Mutating a minibinder against HutD

The target is the HutD protein from Micrococcales: MTRVQILRAASRPVSRWRNGGGETSEIAHHPPGAETDWWWRASIATITQDGTFSPFPGCDRVLVPLDGAVRLAIAGTPRDVPRLGALRFRGEEDVRAVDVTHRTTDLNIIVSRDRGTADLKIGAAPGSRLAPSPGQSLLVVALSDDVVTDTVALAYLDAALFTAGDEIIIRHGLVAVIELTDLRYS

The starting design is a 64-residue minibinder: MSLREIAALAGKPTPEERKALEEMADILAKILVRLAKEGDDPEKYEEYAEIFFVVIDVLEADKQ

The two are predicted to dock like this:
């Protein structure tokens, strides 16, 4: 029987980038035992200086700035991404953080294009029932320090992960809701 | 009689009471998050959660 998995931000390992320009803290990946063969991964990253994103060939990505806008050059063309705006791009793209003046924090979703899709939405009205369909996982990430559901309270950047047969009801606070759909489900 | 039943008998909140309930919900939510983060006092969490969910249910019913 699958249960709602609570993924506490305080328990996450932190990986420093090789170029020193940031850190990544993984929320989750799937399947859980697949250290390199995962088909989706969710993480919190900080960016502290200009620098190039690692490529992820064959993947689609979603990036959401959490505490301020970020300026990204995509194939050399600069673009501002506002706080809580979602930027979607291919993992093969040449993407660089540019004009970095402050530490910024981002939610990142990476999905193998031939295995699945990610649909991301910011916010859920109080009373919203979040229940995935068969073949879907829901990842719910707390974007405020006051998130309460019918079953659990979540601190900032804590997450809940669950599949069909489980659900949560949002009662208070701001969340990101990520629907992760397995294209190979039958 | 449960807290939920007592709240139902009280009826629709006035605008002033609604504002107070909203402030109470905000405070209780932060307390619940702190208790959940600490994780070592499930009885206290449950006590505040009961009150919180009654408050939320009153606020949600009033919107209807």

The site consists mainly of target loops, spanning D145 to A155 along with R171 and H172. On binder helix 2, D26 hydrogen-bonds to target H172, K30 forms a salt bridge with target D145, and A29, L32, V33 and A36 lie against the loops. On binder helix 3, Y45 hydrogen-bonds to the backbone of target A153, F52 and F53 rest on target V148 and R171, and D57 and E60 both form salt bridges with that arginine.

All structures and binding outcomes here are computer predictions, not measurements.

1. Is F53->I a favourable change for binding the target? No, it is predicted to be very unfavourable. Binder F53, on helix 3, lies across target V148, T149, D150 and R171, whereas the isoleucine variant cannot be docked reliably. A shorter side chain that branches next to the backbone may cover this patch poorly.

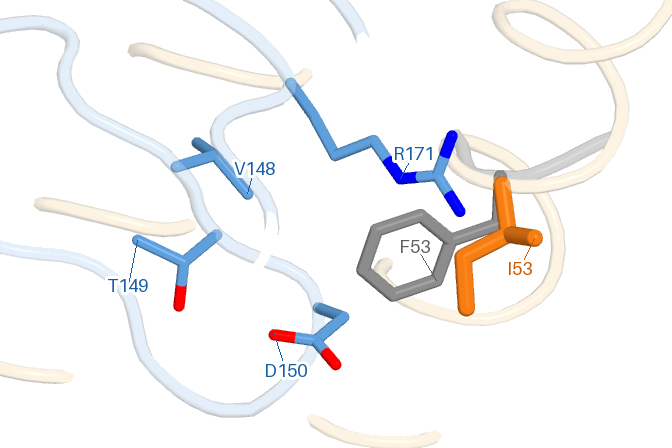
F53->I overlaid on the earlier pose, with the old side chain gray, the new one orange, and target V148, T149, D150 and R171 blue. These views use one predicted model apiece and draw its polar contacts as dashes; the text goes by what most predictions agree on, which may be fewer bonds.

2. Would ordering A25->Y give me a better binder than I have now? No, a far worse one is predicted. Binder A25, on helix 2, only grazes target H172, and with tyrosine no dependable binding position emerges. There may be too little room here for a large ring.

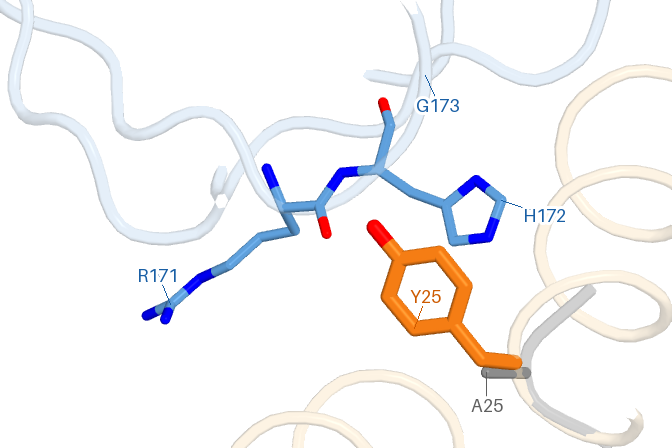
A25->Y overlaid on the earlier pose, beside target R171, H172 and G173.

3. Could I56->Y boost affinity for the target? No, it is expected to reduce binding. Binder I56, on helix 3, brushes target R171, and the tyrosine variant's placement is uncertain. Aromatic rings can stack against arginine, but this one may crowd a residue that already has several partners.

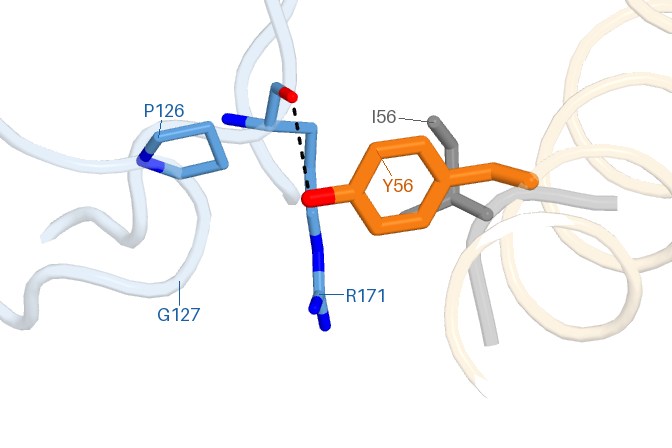
I56->Y with target P126, G127 and R171.

4. Is I56->V a favourable change? Yes, it is predicted to be favourable, and this variant becomes the current lead. Valine, one carbon smaller, touches target R171 as lightly as isoleucine does, while binder K30 loses its salt bridge to target D145. These contacts do not explain the gain.

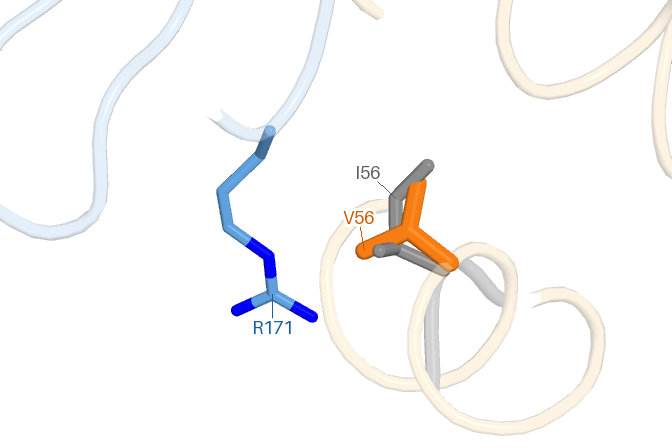
I56->V beside target R171.

5. Would V56->A/E60->T give me a better binder? No, the prediction is for a much worse one. On helix 3, alanine loses valine's light touch on target R171, threonine replaces the salt bridge to that arginine with a glancing contact, and the binder shifts. Losing the charge pair is a plausible cause, though the two mutations cannot be judged separately.

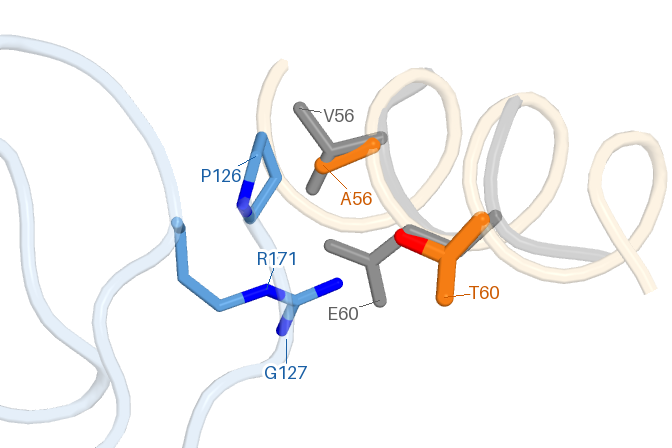
V56->A/E60->T with target P126, G127 and R171.

6. Could A61->I strengthen binding? No, modelled binding falls sharply. Binder A61, near the end of helix 3, has no lasting contact with the target, yet the isoleucine variant finds no convincing fit. The contacts offer no explanation, although isoleucine is bulkier than alanine and less inclined to form a helix.

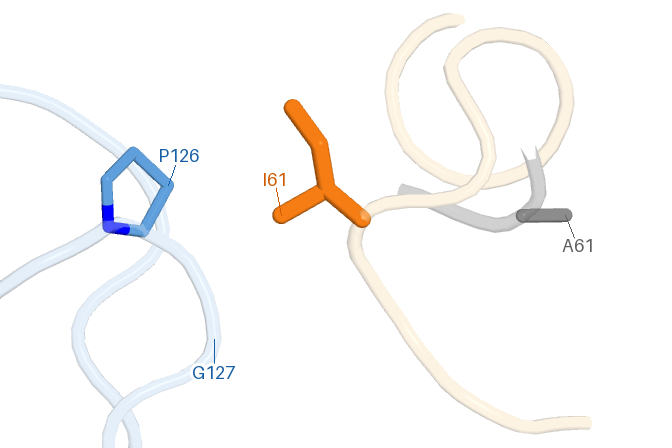
A61->I overlaid on the earlier pose, near target P126 and G127.

7. Does F53->H favour binding? No, it is computed to be strongly unfavourable. In the current lead, binder F53 rests against target V148, D150 and R171. Histidine instead hydrogen-bonds to the backbone of target I122, with the binder docked differently. The smaller, more polar ring probably fails to maintain the original packing, and a new hydrogen bond need not make up for that.

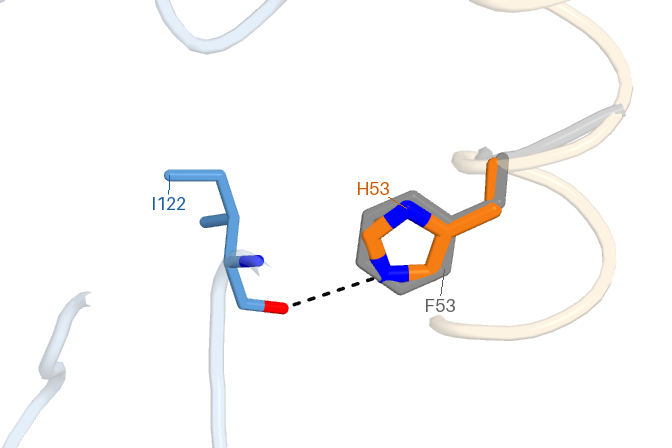
F53->H with target I122, the old binder overlaid on the new pose.

8. Would ordering F52->V get me a better binder? No, it is expected to be far worse. Binder F52, on helix 3, nestles against target V148, R171 and H172, while valine only just reaches V148. Binder E60 also loses its salt bridge to R171. New contacts from binder K37, Y45 and E60 to target A155, V152 and P126, respectively, do not compensate, suggesting that the large ring anchors this region.

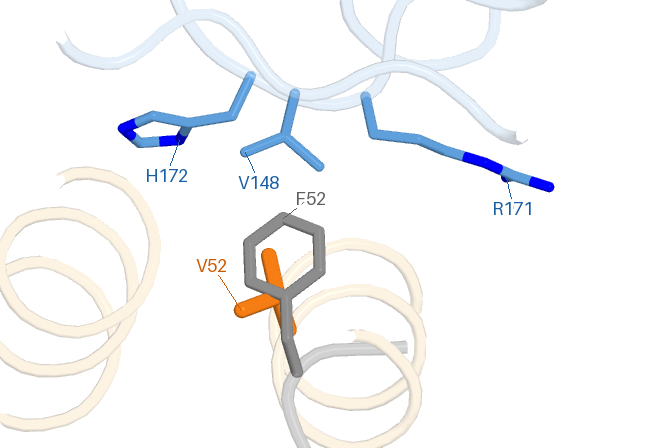
F52->V with target V148, R171 and H172.

9. Could A29->R/D57->E raise affinity? No, predicted binding drops steeply. Binder A29, on helix 2, sits against target D146 and H172, and D57, on helix 3, pairs with target R171. The variant cannot be placed with confidence. Arginine may overfill the alanine's space, or the longer glutamate may misalign the salt bridge despite keeping its charge.

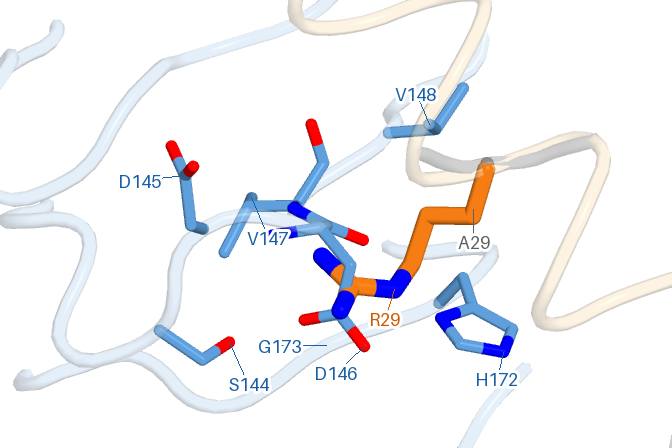
A29->R overlaid on the earlier pose, with target S144 to V148, H172 and G173.

10. Is L32->M/F52->I a helpful change? No, it is predicted to be very harmful. Binder L32, on helix 2, and F52 both meet target V148, with F52 also reaching R171 and H172. The variant has no trustworthy docking position. Both replacements are hydrophobic, so shape probably matters at one or both positions.

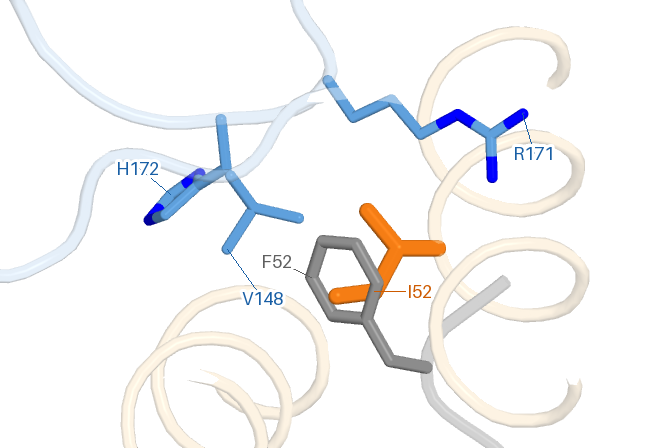
F52->I with target V148, R171 and H172.

11. Would E60->V give me a better binder than the current lead? No, a much poorer one is predicted. Valine cannot form the salt bridge that binder E60 makes with target R171, and the binder's placement becomes unreliable. Together with the earlier variant carrying threonine here, this suggests that the negative charge matters.

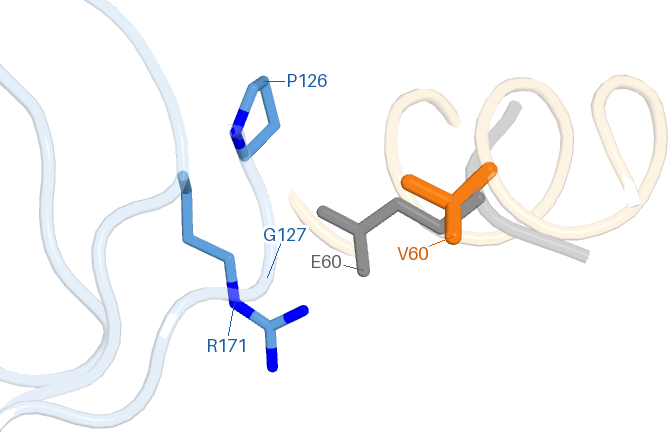
E60->V with target P126, G127 and R171.

12. Could L32->I boost binding? No, it is expected to weaken it greatly. Binder L32 presses against target V148, and with isoleucine no clear binding arrangement appears. The two residues are isomers, so moving the branch closer to the backbone probably spoils the fit or strains the helix.

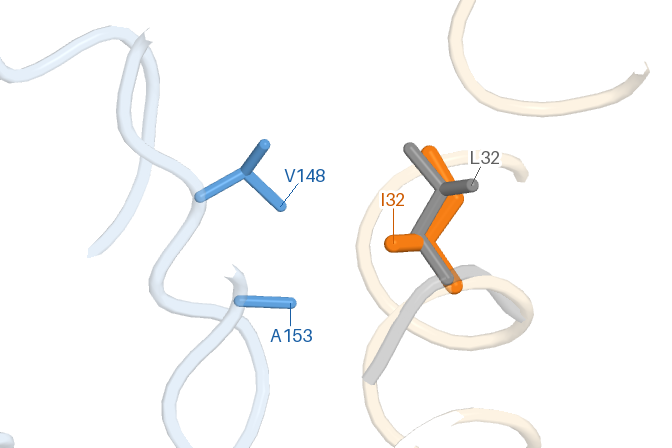
L32->I with target V148 and A153.

13. Is A49->F favourable for binding? Yes, the prediction is favourable, and the mutation joins I56->V in the current lead. Binder A49, on helix 3, makes no consistent target contact, but phenylalanine reaches target V148, T151 and V152, apparently filling unused space with a hydrophobic ring. Binder K37 also gains a salt bridge to target D145 and a contact with A155, while binder F53 comes away from target V148.

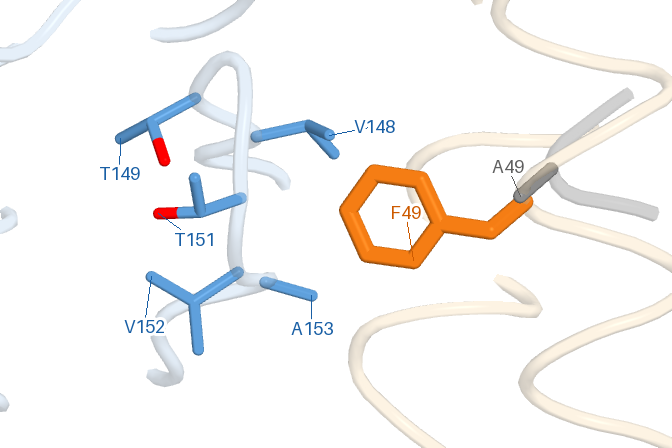
A49->F with target V148, T149, T151, V152 and A153.

14. With F49 in place, would ordering L32->I give me a better binder? No, it is again predicted to be far worse. Isoleucine gives up leucine's contact with target V148 and merely skims A153. Binder Y45 loses its hydrogen bond to the A153 backbone, and binder F49 loses contact with target T151. A small change of shape thus appears to disturb the neighbouring helix's contacts too.

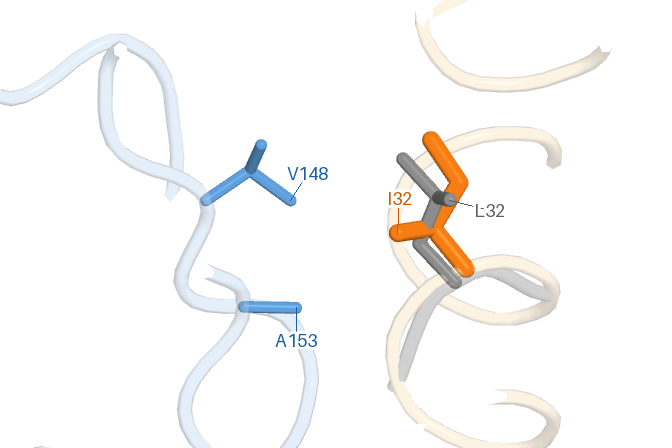
L32->I beside target V148 and A153.

15. Could R4->E increase affinity? Yes, computed binding improves, and this variant becomes the current lead. Binder position 4 lies on helix 1, where neither arginine nor glutamate steadily touches the target, so the contacts do not account for the result. Reversing the charge might act indirectly, since acidic residues tend to stabilise the start of a helix.

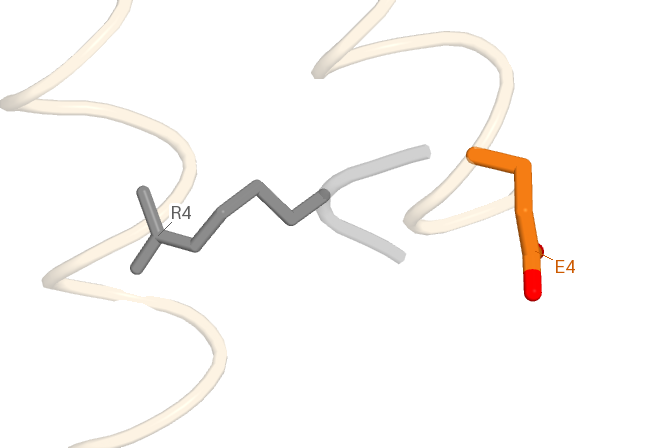
R4->E, the old binder overlaid on the new pose, with no target residue close enough to draw.

16. Is D26->R/F49->M a favourable change? It is predicted to be roughly neutral, so the current lead stays. At binder position 26, the hydrogen bond to target H172 gives way to packing against the same residue. Methionine at 49 keeps target V148 and V152 but misses T151, and binder K37 loses its salt bridge to target D145. Both replacements may be adequate substitutes, or one may offset the other.

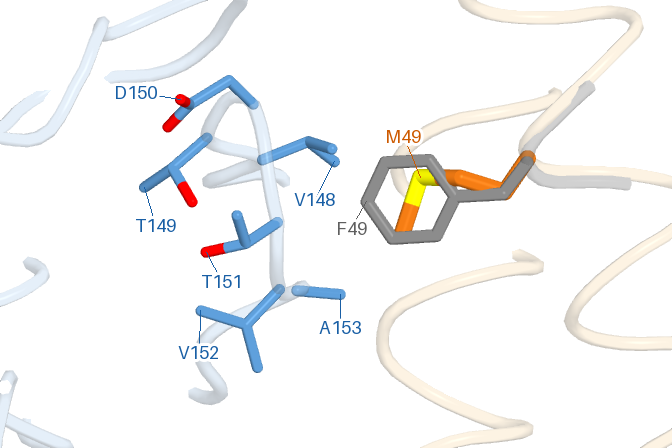
F49->M with target V148 to A153.

17. Would ordering R18->A/F53->L give me a better binder? Yes, a better one is predicted, and both mutations enter the current lead. Binder position 18, on helix 2, has no persistent target contact before or after. F53 by now rests only on target D150, and leucine lightly touches T149, D150 and R171. Binder F49 gains contact with D150 and binder V56 settles against R171, while the salt bridge from binder K37 to target D145 is lost. With F49 covering target V148, a ring at 53 may be dispensable, but neither mutation can be credited alone.

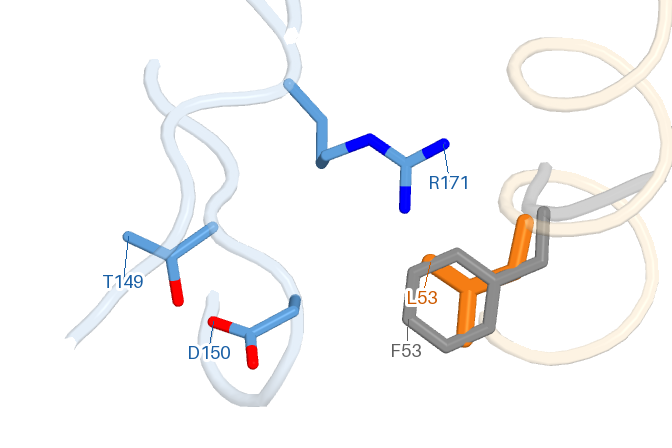
F53->L with target T149, D150 and R171.

18. Could V33->R boost affinity for the target? No, it is expected to reduce binding severely, and the current lead stands. Binder V33, on helix 2, is tucked among target D145, D146, L154 and A155, and the arginine variant has no reliable placement. Although the aspartates offer opposite charges, the space probably cannot accommodate so long a side chain.

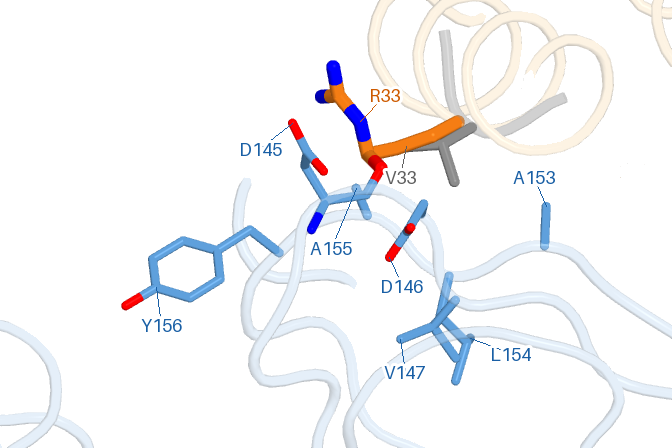
V33->R with target D145 to V147 and A153 to Y156.

The best design carries R4->E/R18->A/A49->F/F53->L/I56->V and is predicted to bind far better than the starting design, with a confidently modelled interface: MSLEEIAALAGKPTPEEAKALEEMADILAKILVRLAKEGDDPEKYEEYFEIFLVVVDVLEADKQ

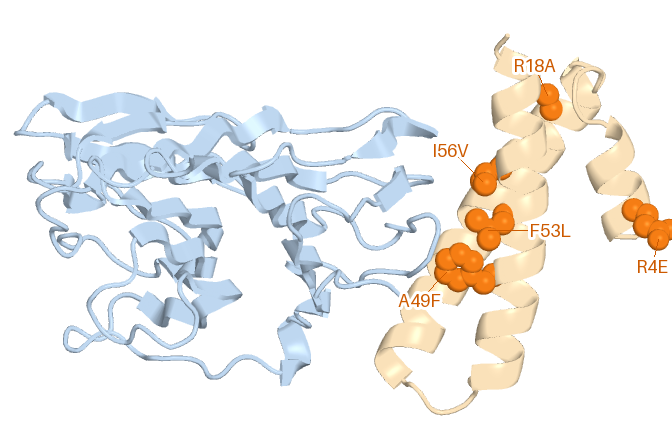
The final complex, with the target pale blue, the binder pale orange and the side chains that differ from the start as orange spheres.

Against this target, the predictions favour a well-fitted hydrophobic cluster around target V148, made of binder L32, F49 and F52. Position 32 prefers leucine to isoleucine, and 52 prefers its aromatic ring to valine. Position 49 benefits from a large hydrophobic side chain, with methionine a possible alternative seen only alongside D26->R. Next to this cluster, position 53 accepts leucine in the company of F49 and A18, whereas isoleucine and histidine fare badly in designs without them.

Around target R171, the predictions favour acidic binder residues at 57 and 60, with a compact valine at 56. In the best design, E60 also hydrogen-bonds to the backbone of target G127. Binder D26 and Y45 supply hydrogen bonds to target H172 and the A153 backbone, while the small binder residues A29 and V33 fit against the loops and K37 rests on target A155. A salt bridge to target D145 appears optional.

The predictions argue against removing the charge at binder position 60, shrinking F52, or adding bulk at 25, 33, 56, 61 and possibly 29. They also call for care with seemingly conservative swaps, since side chains of equal size but different branching can fit this surface very differently.